Engineer: The target is a CUB domain of human CUB and sushi domain-containing protein 1: CGSNLRGPSGVITSPNYPVQYEDNAHCVWVITTTDPDKVIKLAFEEFELERGYDTLTVGDAGKVGDTRSVLYVLTGSSVPDLIVSMSNQMWLHLQSDDSIGSPGFKAVYQEI

The starting nanobody, numbered sequentially, is: QVQLVESGGGMVQPGGSLRLSCAASGFTFSGYFMAWVRRAPGKGPEWVSTILGRSSLAYYADSVKGRFTISRDNAKNTLYLQMNSLKPEDTALYYCARSGGEIRIGSLDFFDYWGQGTQVTVSS

Analyst: Every structure and outcome here is predicted, and none is measured.

Engineer: What is your verdict on G101D+E102Q in CDR3: a help, a hindrance, or neither for binding?

Analyst: A predicted help, and both replacements carry forward. The starting nanobody has no reliable placement. Now its Asp101 forms a salt bridge with target Arg51 and hydrogen bonds with the loop residues Thr75, Ser77 and Ser78, while its Gln102 rests against target Leu74. A carboxylate suits that cluster of hydrogen-bond donors, though this candidate cannot separate the two replacements.

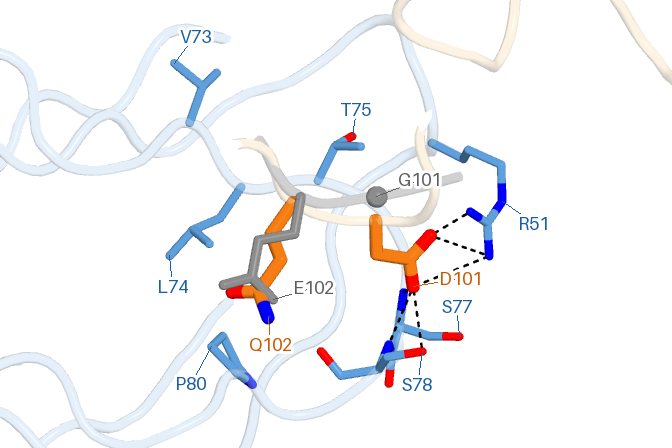
G101D+E102Q, with old side chains gray, new ones orange, and target residues including Arg51, Leu74 and Ser78 blue. Only one of the repeated predictions is pictured each time, with dashes for its possible hydrogen bonds; a bond that most other predictions lack is treated as absent in the text.

Engineer: How does Y59Q in CDR2 affect the thermodynamic favourability of binding?

Analyst: It is predicted to go down. Binder Tyr59 lies against Thr67 in a target helix, and with glutamine the nanobody's placement becomes uncertain. The broad ring may help seat it.

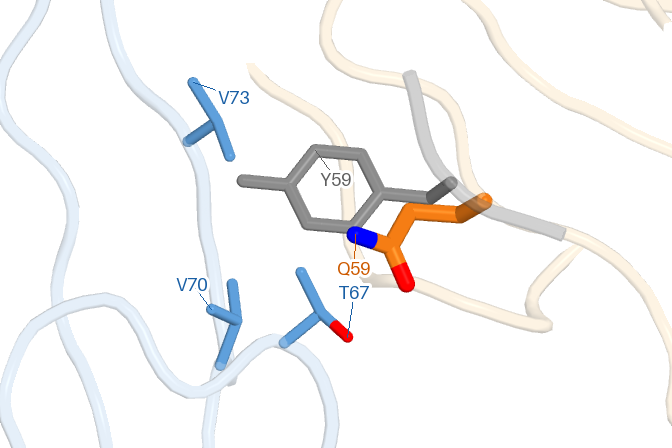
Y59Q beside target Thr67, Val70 and Val73.

Engineer: Gain, loss or no change from D101N?

Analyst: Essentially no predicted change, so aspartate stays. Asparagine trades the salt bridge to target Arg51 for a hydrogen bond and still bonds to Thr75 and Ser78. Size and hydrogen bonding may matter more here than charge.

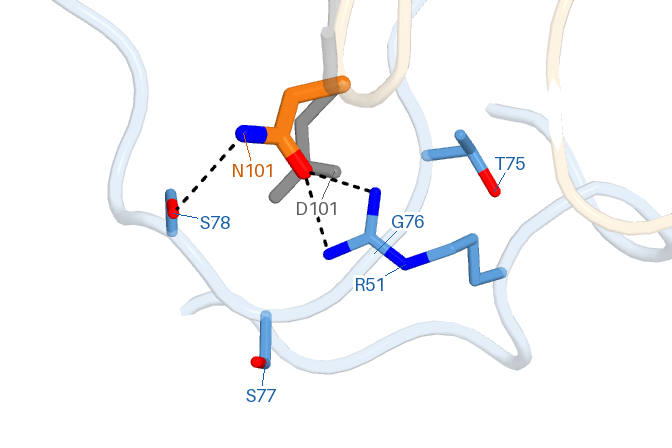
D101N beside target Arg51, Thr75 and Ser78.

Engineer: Is complex formation favoured or disfavoured by R104W in CDR3?

Analyst: Disfavoured, by prediction. Arginine lies against Tyr72 on a target strand, whereas tryptophan meets neighbouring Leu71. The bulky, rigid ring may fit this spot less well.

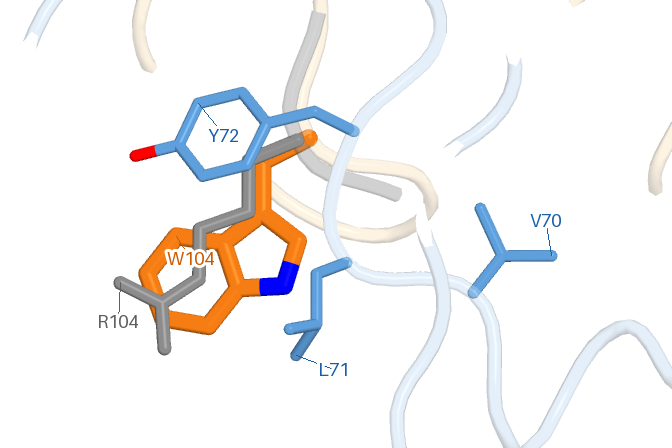
R104W near target Val70, Leu71 and Tyr72.

Engineer: Tell me whether D101H binds better or worse than the best design so far.

Analyst: Worse, as modelled. Aspartate's network with target Arg51 and Ser78 gives way to an uncertain placement. Since asparagine is tolerated, histidine's larger ring is a likelier cause than the missing charge.

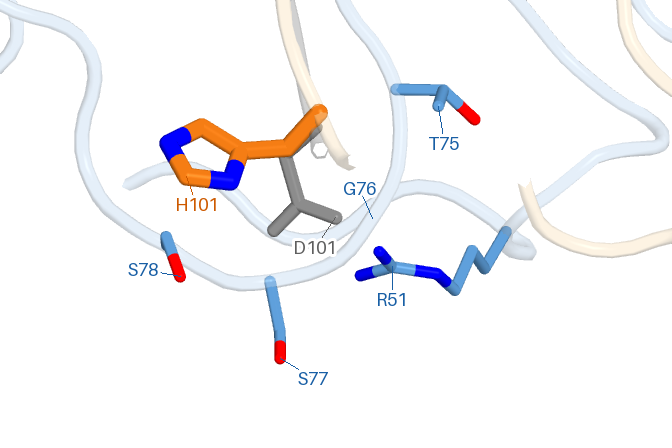
D101H near target Arg51 and the loop from Thr75 to Ser78.

Engineer: Does the R54K+R104N variant lose affinity?

Analyst: No, predicted affinity is roughly preserved, and neither replacement is kept. In CDR2, Lys54 retains arginine's contact with target Tyr53, adding a salt bridge to Asp97 and a backbone hydrogen bond to Gly52. Binder Asn104 still meets target Tyr72, and binder Ile105 gains a backbone bond to target Leu71. The contacts do not explain why these additions bring no benefit.

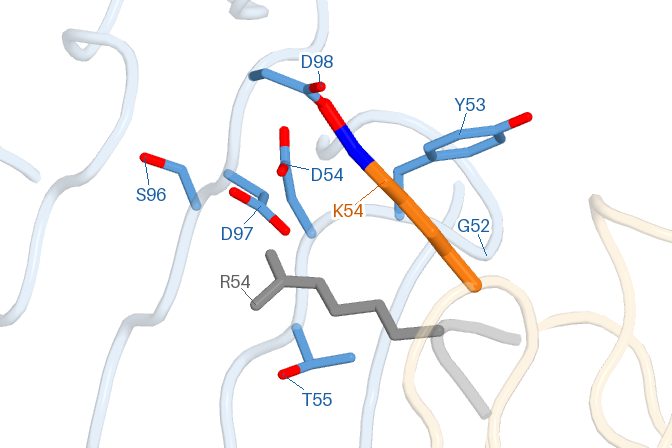
R54K beside target Gly52, Tyr53 and Asp97.

Engineer: Is G31Y in CDR1 a help, a hindrance, or neither?

Analyst: Neither, really, in the predictions, so it is set aside. Glycine only grazes target Arg51 and Gly52. Tyrosine makes fuller contact with Arg51, apparently without a net advantage.

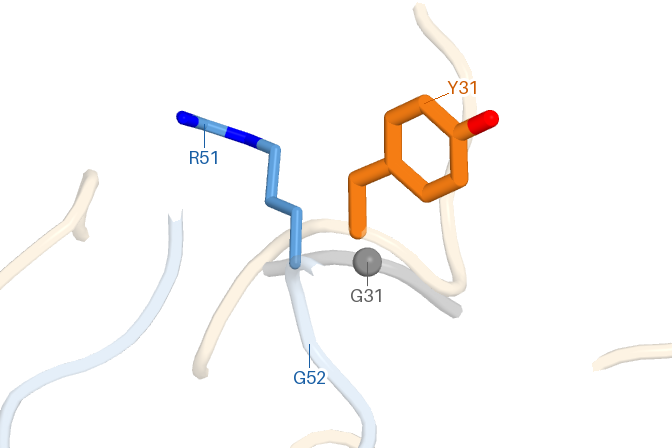
G31Y near target Arg51 and Gly52.

Engineer: What happens to the favourability of binding with F33V+D101L?

Analyst: It is computed to fall sharply, leaving no dependable placement. Phe33 in CDR1 covers target Thr55, Val73 and Thr75, and valine offers much less surface. Leucine at binder position 101 cannot reproduce aspartate's side-chain bonds to target Arg51 and Ser78. Either loss, or both, could be responsible.

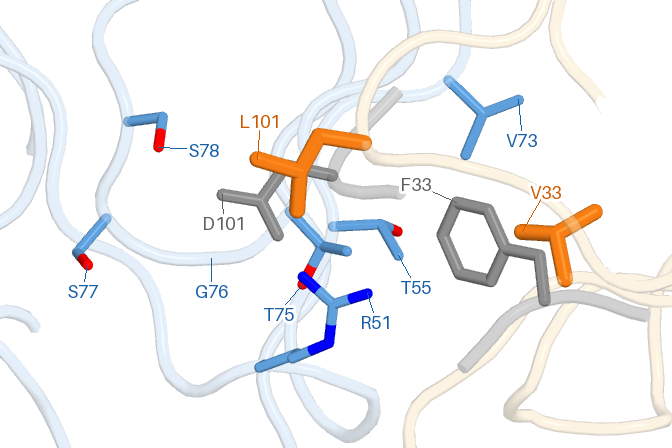
F33V+D101L with target residues including Arg51, Thr55, Val73 and Ser78.

Engineer: Gain, loss or no change from Y59H?

Analyst: A predicted loss. Histidine touches target Thr67 as tyrosine does, so that contact does not explain it. Taken with glutamine, it suggests that this position prefers a larger, more hydrophobic surface.

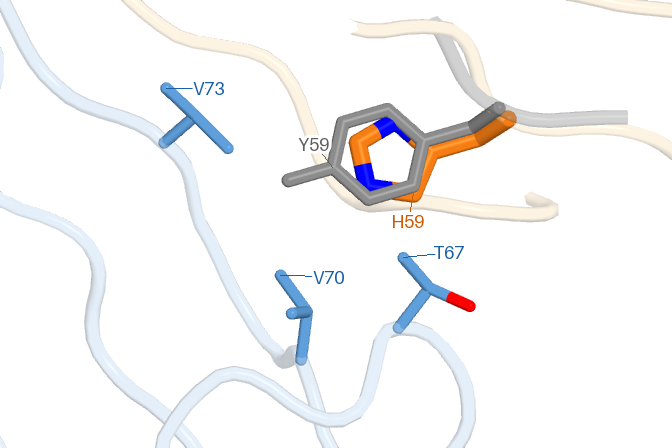
Y59H beside target Thr67, Val70 and Val73.

Engineer: Does G31L favour or disfavour complex formation?

Analyst: It is predicted to favour it, making this the best design so far. Leucine settles against target Arg51, which glycine only brushes, and binder Ile105 gains a backbone bond to target Leu71. Binder Ser30 loses its hydrogen bond to target Tyr53, while binder Phe33 and Asp101 lose packing against target Thr55 and Thr75, respectively. Tyrosine also reaches Arg51, so leucine's advantage may be how its aliphatic shape fits.

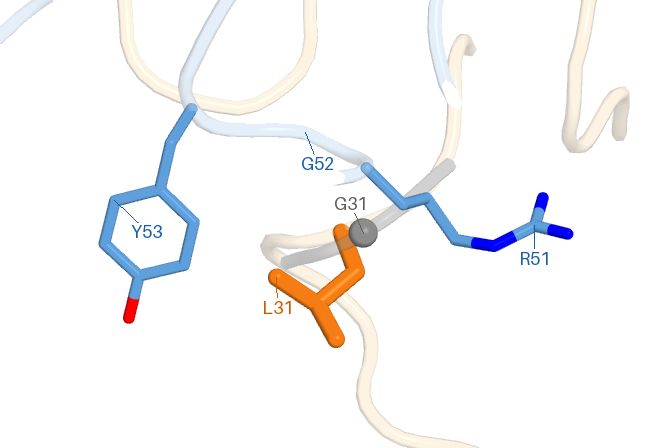
G31L near target Arg51, Gly52 and Tyr53.

Engineer: Does D101G+Q102E leave binding better or worse than that?

Analyst: Far worse, by prediction. Restoring these starting residues keeps the backbone bond to target Thr75 but removes aspartate's links to Arg51 and Ser78. Binder Glu102 still meets target Leu74 and adds Tyr72. The missing aspartate seems the likelier cause, although glutamate's charge could contribute.

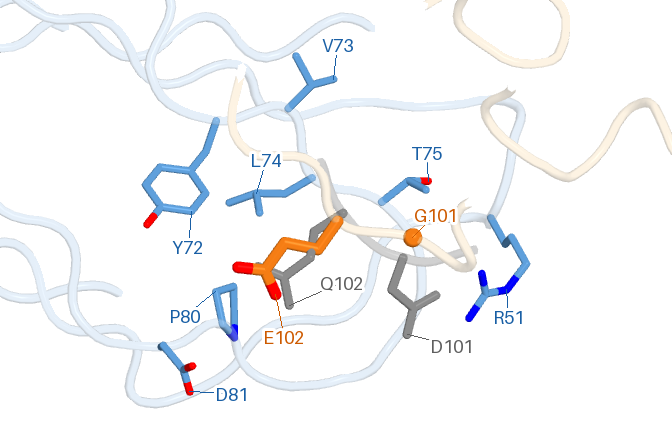
D101G+Q102E with target residues including Arg51, Tyr72, Leu74 and Thr75.

Engineer: Does the L31Y+I103L variant lose affinity?

Analyst: Yes, predicted affinity is lost. Binder Tyr31 reaches target Tyr53 as well as Arg51. In CDR3, Leu103 keeps the backbone bond to target Val73 but loses isoleucine's packing there, and binder Ile105 loses its bond to target Leu71. Looser pairing with that strand may hurt, as may giving up the binder's Leu31.

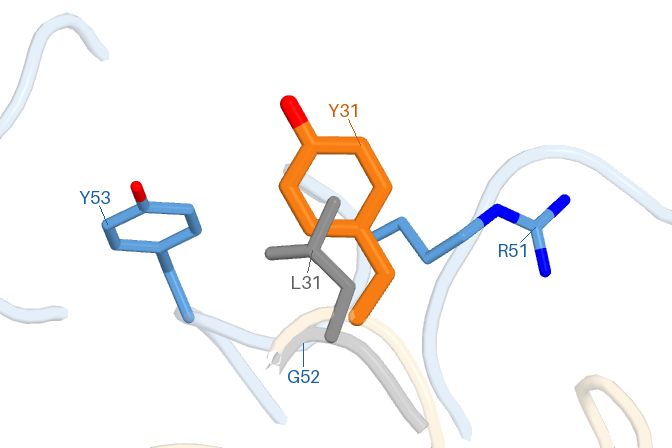
L31Y near target Arg51, Gly52 and Tyr53.

Engineer: Your verdict on D101G+I103V: help, hindrance, or neither?

Analyst: An expected hindrance. The backbone bonds to target Thr75 and Val73 survive, but glycine drops the links to Arg51 and Ser78, and the shorter valine no longer nestles against Val73. Backbone pairing alone seems unable to make up for these side chains.

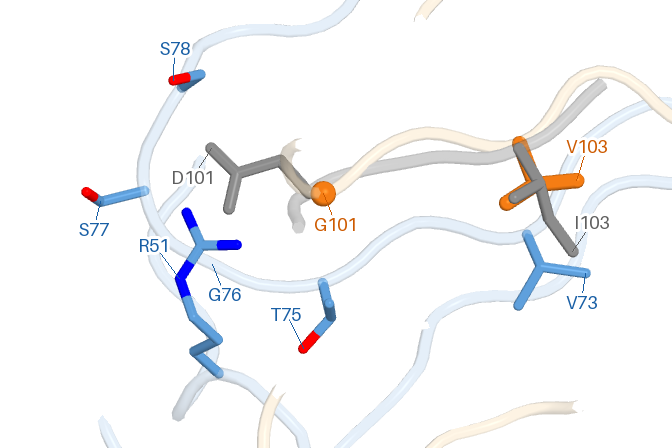
D101G+I103V beside target Arg51, Val73, Thr75 and Ser78.

Engineer: How is the favourability of binding affected by G100T in CDR3?

Analyst: It goes down in the prediction. Glycine's backbone hydrogen-bonds to target Arg51, which threonine merely skims, although binder Tyr32 now contacts that arginine. A branched side chain may disturb a loop shape that glycine allows.

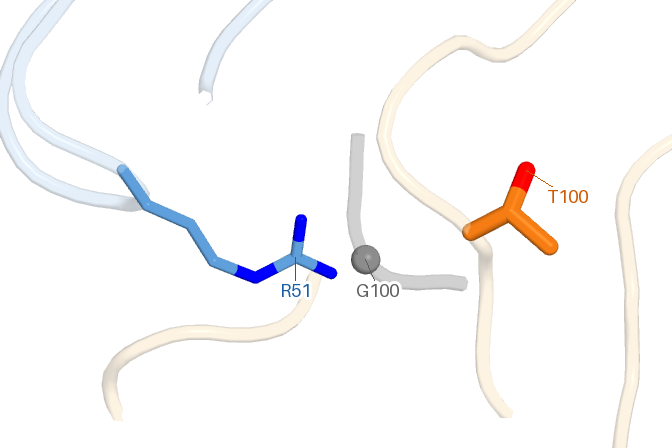
G100T beside target Arg51.

Engineer: Gain, loss or no change from G53P in CDR2?

Analyst: A predicted gain, and it carries forward. Glycine has no lasting target contact, whereas proline sits against target Gly52, though binder Leu52 loses contact with target Val73. A target glycine leaves room for a ring to approach, and proline may also stiffen CDR2 in a useful shape.

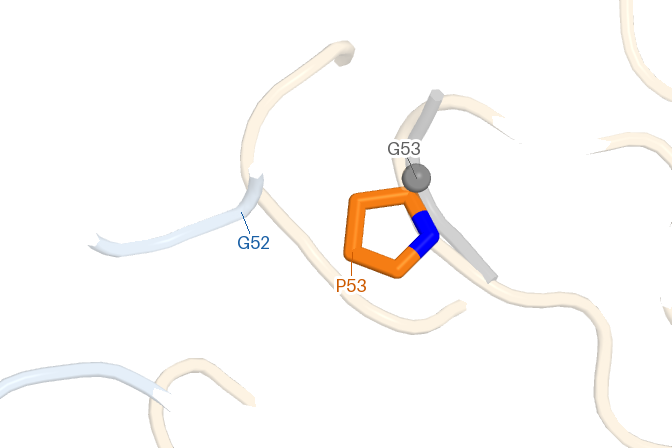
G53P beside target Gly52.

Engineer: Is complex formation favoured or disfavoured by G100D+D101G?

Analyst: Disfavoured, as computed. Binder Gly100 only grazes the target in the best design so far, while Asp100 makes a salt bridge and a backbone hydrogen bond to target Arg51. However, binder Gly101 loses aspartate's bonds to target Arg51 and Ser78. Moving the charge one place apparently cannot replace that network, and losing glycine at 100 may also cost something.

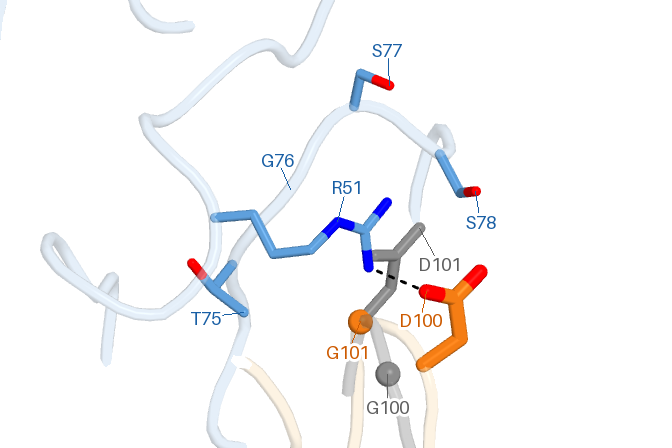
G100D+D101G near target Arg51, Thr75 and Ser78.

Engineer: Which design is best overall?

Analyst: The one carrying G31L+G53P+G101D+E102Q, predicted to bind far better than the start, with a confidently modelled interface: QVQLVESGGGMVQPGGSLRLSCAASGFTFSLYFMAWVRRAPGKGPEWVSTILPRSSLAYYADSVKGRFTISRDNAKNTLYLQMNSLKPEDTALYYCARSGDQIRIGSLDFFDYWGQGTQVTVSS

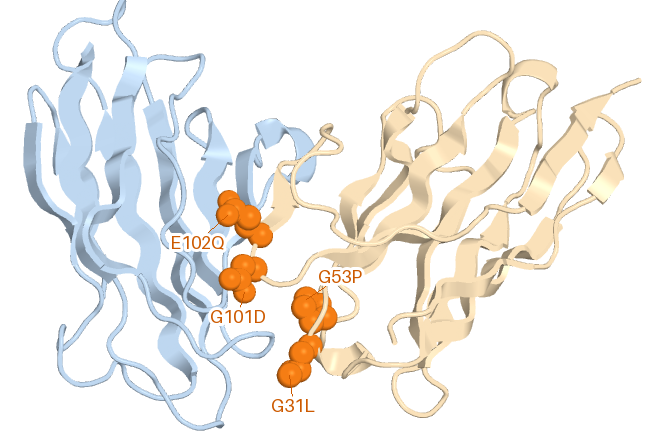
The whole final complex, with the target pale blue, the binder pale orange and side chains that differ from the start as orange spheres.

Engineer: What does this target want from a binder?

Analyst: The predictions favour a CDR3 running along the target strand and into the following loop, with backbone bonds from binder Ile105, Ile103 and Asp101 to target Leu71, Val73 and Thr75, respectively. Binder position 101 wants a short polar side chain, aspartate or asparagine, that reaches both target Arg51 and Ser78. Alongside, binder Gln102 meets target Leu74, and binder Arg104 and Phe110 meet target Tyr72.

Around that core, they favour aromatic and compact nonpolar packing. In the final model, binder Phe33 and Tyr59 join Ile103 against target Val73, binder Leu31 lies against target Tyr53, and binder Pro53 against target Gly52.

They disfavour histidine at binder position 101, threonine at 100, tryptophan at 104, and glutamine or histidine at 59. Glycine or leucine at 101, valine at 33, and leucine or valine at 103 also look unfavourable, though that evidence comes only from paired replacements.